Nanobody variants designed against a Rieske domain-containing protein

Target, a Rieske domain-containing protein from the Parcubacteria group: MEFELWYEDFSIAELMKVACKIDDEDLVDRGWKSFDCFGGKTCLILKDEEGLRGFVNVCPHMGGSTEPTAKDDGTKVLKCTFHAAEFDIITGQRLSGLAPEGSGLRALTVEEKGGVIYYS

Starting nanobody: EVQLVESGGGLVQPGGSLTLSCAASGSTISNKYLAWYRQAPGKKRELVAGITSRGHTHYMDSVKGRFTISRDNAKNSVYLQMNSLRAEDTAVYYCAALNLSSSSTGPRVDYWGQGTLVTVSS

The modelled site spanned strands and loops of the target, chiefly E49 to F55, D88 to G97 and the stretch around A107. CDR1 of the binder lay against target D88, I90 and T91, CDR2 faced the acidic E49, E50 and D88, and CDR3 reached across to R53 and F55. The binder framework extended the interface over target Q93, L95 and S96. Numbering is sequential along each chain and follows no antibody scheme. All structures and binding outcomes were computed, and none was measured.

T105M, in CDR3, left predicted binding about the same as that of the starting design. The threonine only grazed target L108 and T109, and methionine added just a marginal contact with V110. A salt bridge between binder K64 and target D73 was lost without evident net cost. The starting design was retained.

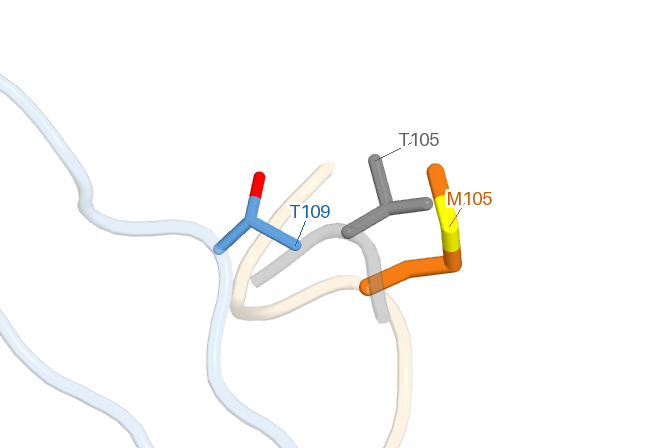
T105M beside target T109, with the old side chain in gray, the new one in orange and the target in blue. Throughout, dashed lines are the polar contacts of just the one model drawn; the discussion ignores those that don't recur across predictions.

H58R, in CDR2, was expected to enhance affinity greatly. Histidine had formed a hydrogen bond with target D88, whereas arginine made a salt bridge to it and lay against both D88 and L95. Binder L98 also gained contact with target T91. The long, cationic side chain probably suited a spot where a carboxylate adjoined a hydrophobic residue. This mutant became the best design so far.

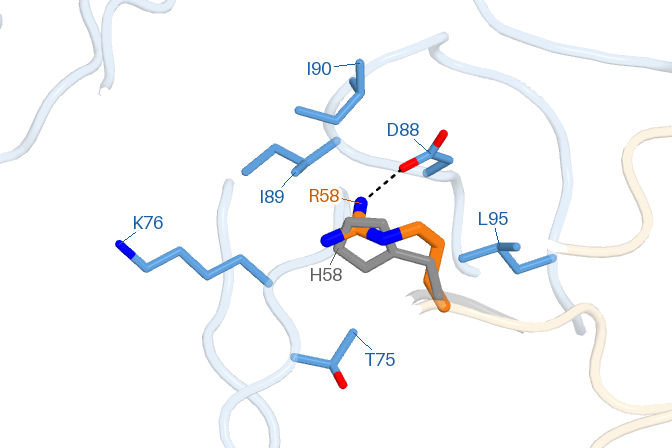
H58R among target T75, K76, D88, I89, I90 and L95.

Y33F, in CDR1, was predicted to be severely damaging and was not kept. Tyrosine had hydrogen-bonded to target D88 while resting on I90 and T91, and the mutant could not be placed reliably on the target. Because phenylalanine lacks only the hydroxyl, the bond to D88 was the likely critical loss.

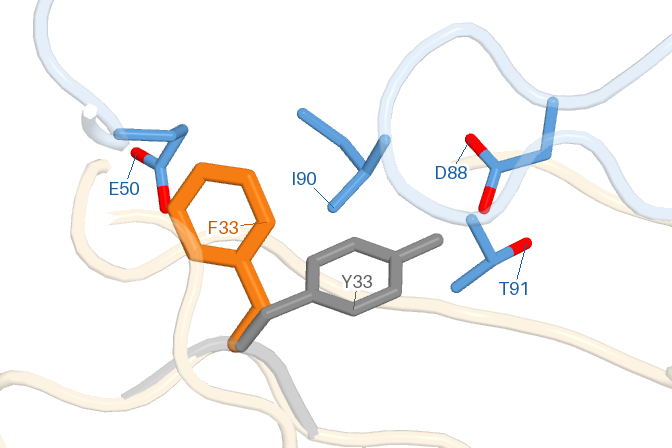
Y33F laid onto the earlier design's pose, with target E50, D88, I90 and T91.

Predicted affinity was lower for S53K/S101L, in CDR2 and CDR3, than for the best design so far. Lysine kept the backbone hydrogen bond to target E50 but traded the serine's side-chain bond for packing against E50 and a bond to the E49 backbone. Binder S101 had brushed target L52, while leucine found no consistent partner. The two effects could not be separated, and neither mutation was retained.

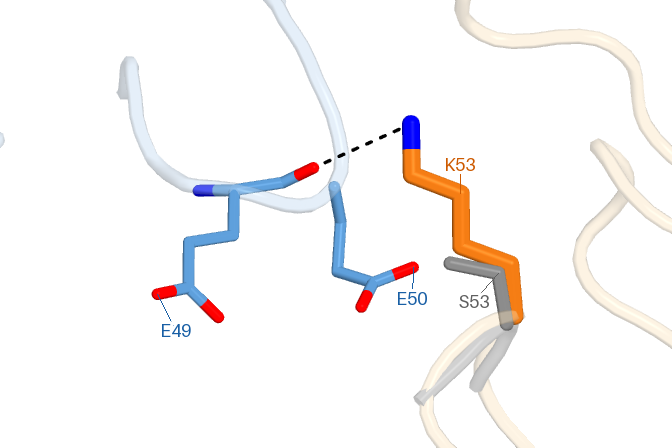
S53K with target E49 and E50.

Y59F, in CDR2, was predicted to be tolerated, with no clear gain. Both rings made only glancing contact with target L95, suggesting that this hydroxyl contributed little to the interface. Tyrosine was kept.

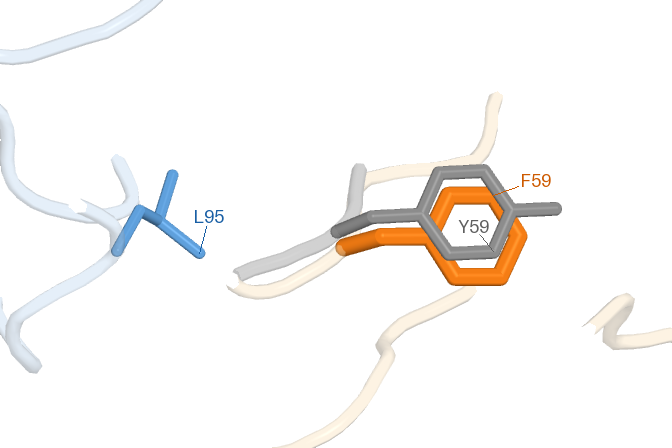
Y59F beside target L95.

With S102R, in CDR3, predicted binding was essentially unchanged. Serine had skimmed target L52, E111 and E112, whereas arginine lay against E112 and formed both a salt bridge and a backbone hydrogen bond with it. These contacts did not explain the neutral outcome, although ion pairs at the edge of an interface often yield little. The mutation was not carried forward.

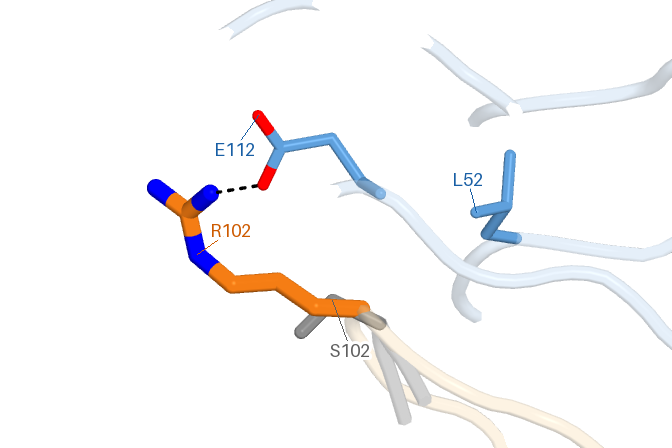
S102R with target L52 and E112.

S101M, in CDR3, was expected to reduce affinity and was set aside. A faint contact with target L52 gave way to equally faint ones with E49, E50 and G51, and binder L98 no longer rested on target T91. These small shifts offered no clear cause for the decline.

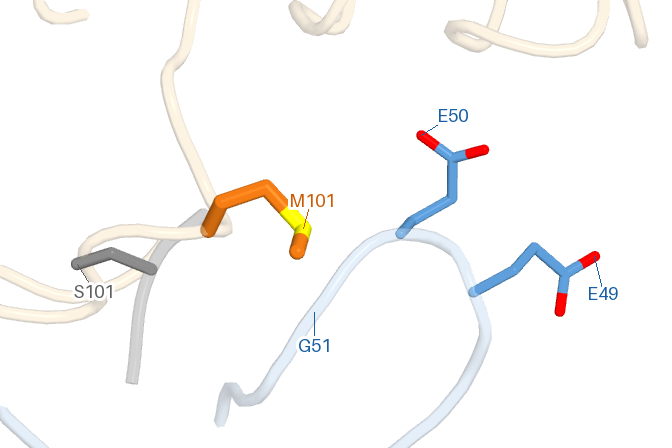
S101M near target E49, E50 and G51.

With S53N/L100Y, in CDR2 and CDR3, predicted binding was sharply reduced. Both original residues had engaged target E50, the serine through hydrogen bonds and the leucine through packing. No dependable binding arrangement emerged for the mutant, which was dropped. Larger side chains may have crowded E50, but neither mutation could be blamed individually.

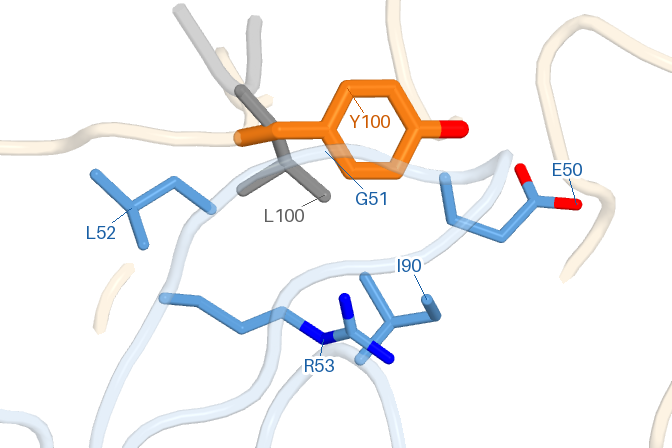
L100Y with target E50, G51, L52, R53 and I90.

The CDR2 pair R54Y/R58W gave much lower predicted affinity. Binder R54 and R58 had formed salt bridges with target E49 and D88, respectively, and the mutant's position on the target was uncertain. Exchanging both cations for bulky aromatics probably spoiled the match to this acidic surface, though their separate shares were unknown. Both arginines were retained.

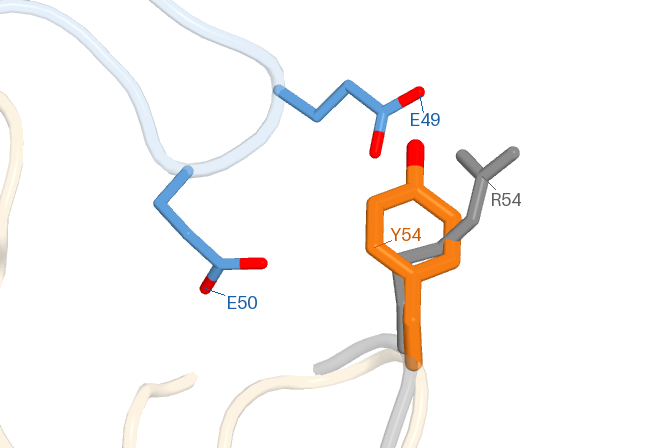
R54Y laid onto the earlier design's pose, with target E49 and E50.

S53I/S102G, in CDR2 and CDR3, was predicted to be highly damaging and was not adopted. Isoleucine lost the serine's hydrogen bonds to target E50 and scarcely reached that residue. Glycine kept only the slight contact with target L52 at an already peripheral position. The contacts pointed to binder position 53, although this mutant alone could not establish that.

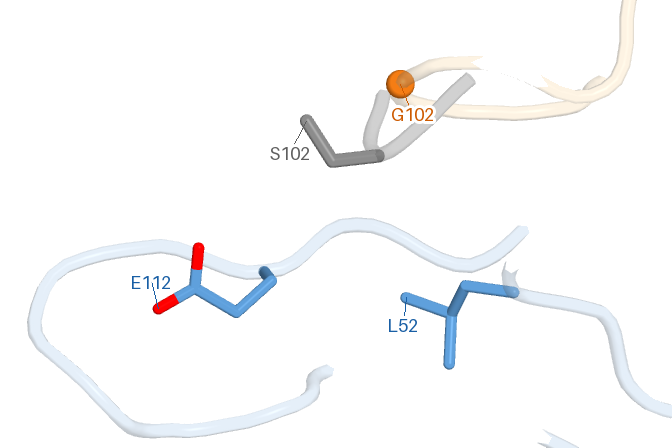
S102G near target L52 and E112.

For L98D/G106L, both in CDR3, predicted binding was reduced. Aspartate largely gave up the leucine's packing against target T91, and L106 lost the glycine's light contacts with target L108, T109 and V110. Either an added negative charge or the loss of glycine's backbone freedom could have been responsible. The best design so far still carried only H58R.

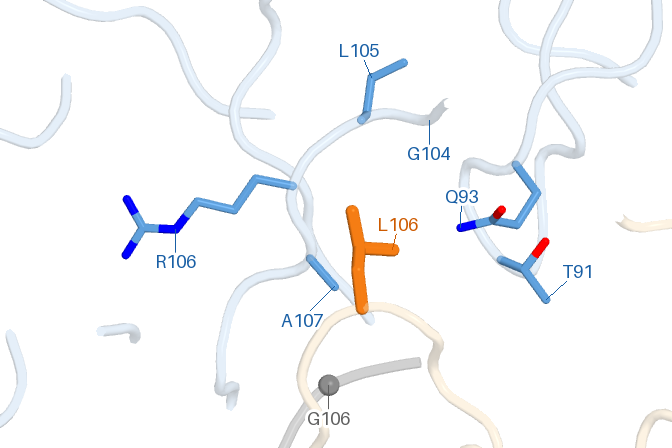
G106L, with the old binder laid onto the new pose, near target T91, Q93 and G104 to A107.

S53I alone was expected to reduce affinity substantially. The backbone hydrogen bond to target E50 survived, but the side-chain bond did not. This mutation was therefore sufficient for a large predicted loss without S102G, probably because a small hydroxyl suited the carboxylate far better than a branched hydrocarbon. Serine stayed.

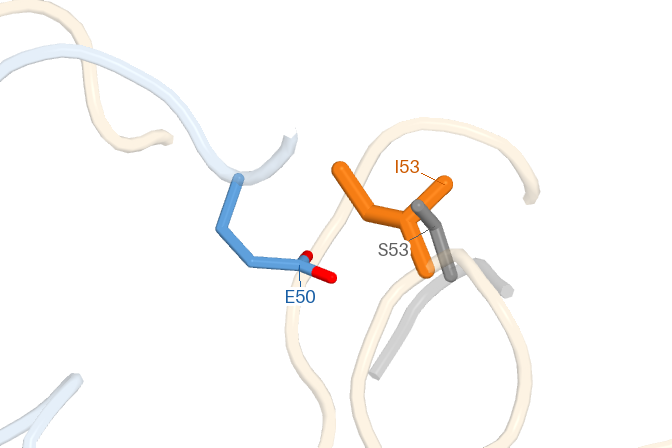
S53I beside target E50.

Y33L, in CDR1, lowered predicted affinity by a wide margin and was discarded. The complex could not be modelled with confidence. Leucine offered neither the hydroxyl that had bonded to target D88 nor the ring that had covered I90 and T91. Together with Y33F, this suggested that hydrophobic character alone was insufficient here.

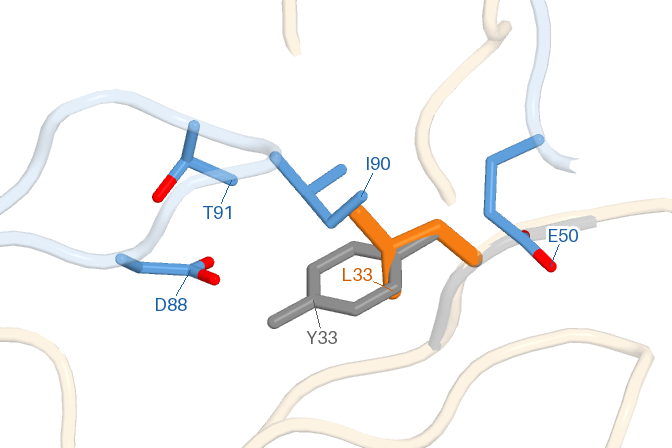
Y33L laid onto the earlier design's pose, with target E50, D88, I90 and T91.

P107A, in CDR3, was predicted to be advantageous. Proline had sat against target R53, F55 and A107, whereas alanine kept only F55, so added contact could not account for the gain. Releasing the proline's backbone constraint may have let the loop settle more comfortably. H58R/P107A became the best design so far.

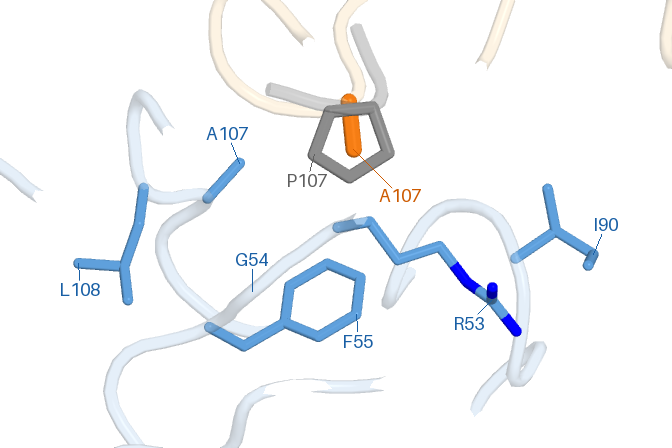
P107A among target R53, G54, F55, I90, A107 and L108.

On that background, S53Y/R54P in CDR2 greatly reduced predicted binding. Tyrosine lay across target E49 and E50 and bonded to the E49 backbone, but the serine's hydrogen bonds to E50 disappeared. Proline kept little of the arginine's contact with E49 and may also have distorted the loop. A new hydrogen bond from binder T52 to target E50 evidently did not compensate, and the pair was dropped.

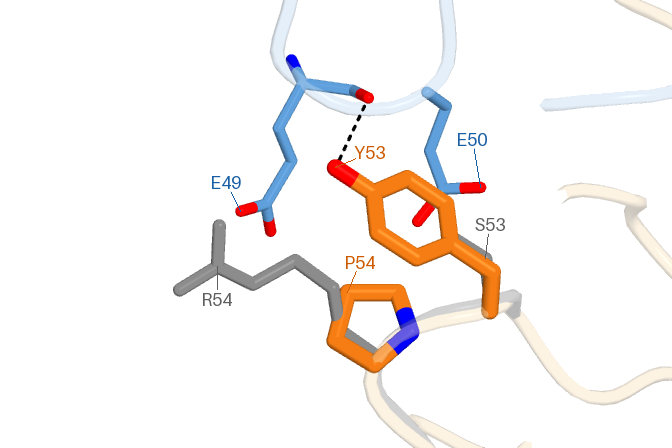
S53Y/R54P with target E49 and E50.

T52R, in CDR2, was predicted to be strongly damaging. Threonine had nestled against target E50. Arginine contacted E50 and I90 and formed a salt bridge with D48, but also approached the positively charged target R53. Meanwhile, binder R58 left target D88 for D73 and T75. Charge repulsion and the loss of the D88 pairing probably outweighed the new contacts, and threonine was retained.

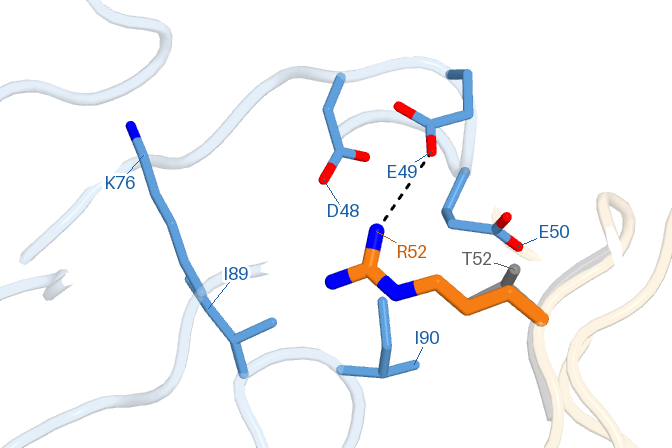
T52R among target D48, E49, E50, K76, I89 and I90.

With S101H/V109I, both in CDR3, predicted affinity was higher. Histidine exchanged a slight contact with target L52 for slight ones with E49, E50 and G51, and isoleucine just reached target T91, where valine had had no stable partner. Binder L98 lost its packing against target T91, and binder S102 lost a backbone hydrogen bond to target E112. The contacts did not explain the improvement, and neither mutation could be credited alone. Both were carried forward.

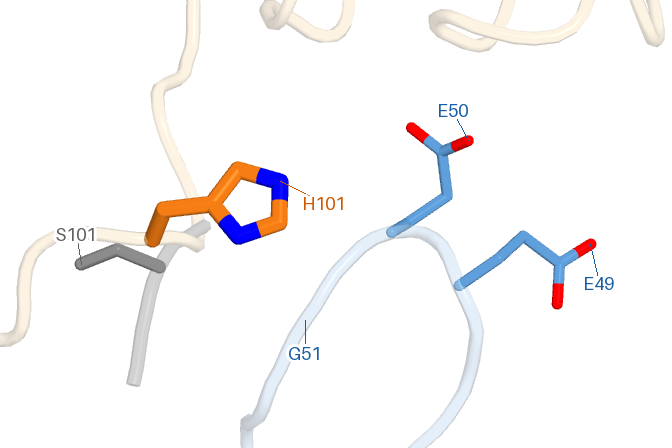
S101H near target E49, E50 and G51.

The best design overall was H58R/S101H/P107A/V109I, which had a confidently modelled interface and much higher predicted affinity than the start.

Final sequence: EVQLVESGGGLVQPGGSLTLSCAASGSTISNKYLAWYRQAPGKKRELVAGITSRGHTRYMDSVKGRFTISRDNAKNSVYLQMNSLRAEDTAVYYCAALNLHSSSTGARIDYWGQGTLVTVSS

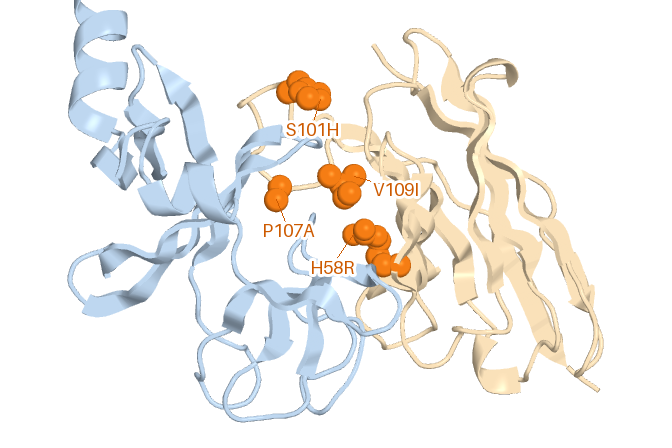
The whole final complex, with the target in pale blue, the binder in pale orange and side chains that differ from the start as orange spheres.

Overall, the predictions favored a binder that met target D88 and E50 with well-placed polar groups. D88 was best served by a tyrosine at binder position 33, whose ring also covered target I90 and T91, and by an arginine at 58. Target E50 was best matched by a serine at 53 and a compact threonine at 52, with binder L100 alongside and binder R54 against target E49. Framework residues L47, M60 and D61 engaged target L95 but were never varied. In CDR3, the predictions preferred alanine to proline at 107, against target F55, and favored H101 and I109 as a pair, while the single mutations at 59, 102 and 105 made little difference. They disfavored removing the hydroxyl at 33 or 53, placing arginine at 52 or methionine at 101, replacing R54 and R58 together with aromatics, and combining aspartate at 98 with leucine at 106. An added salt bridge was not enough in itself: of the new arginines, only the one that paired with target D88 improved predicted binding.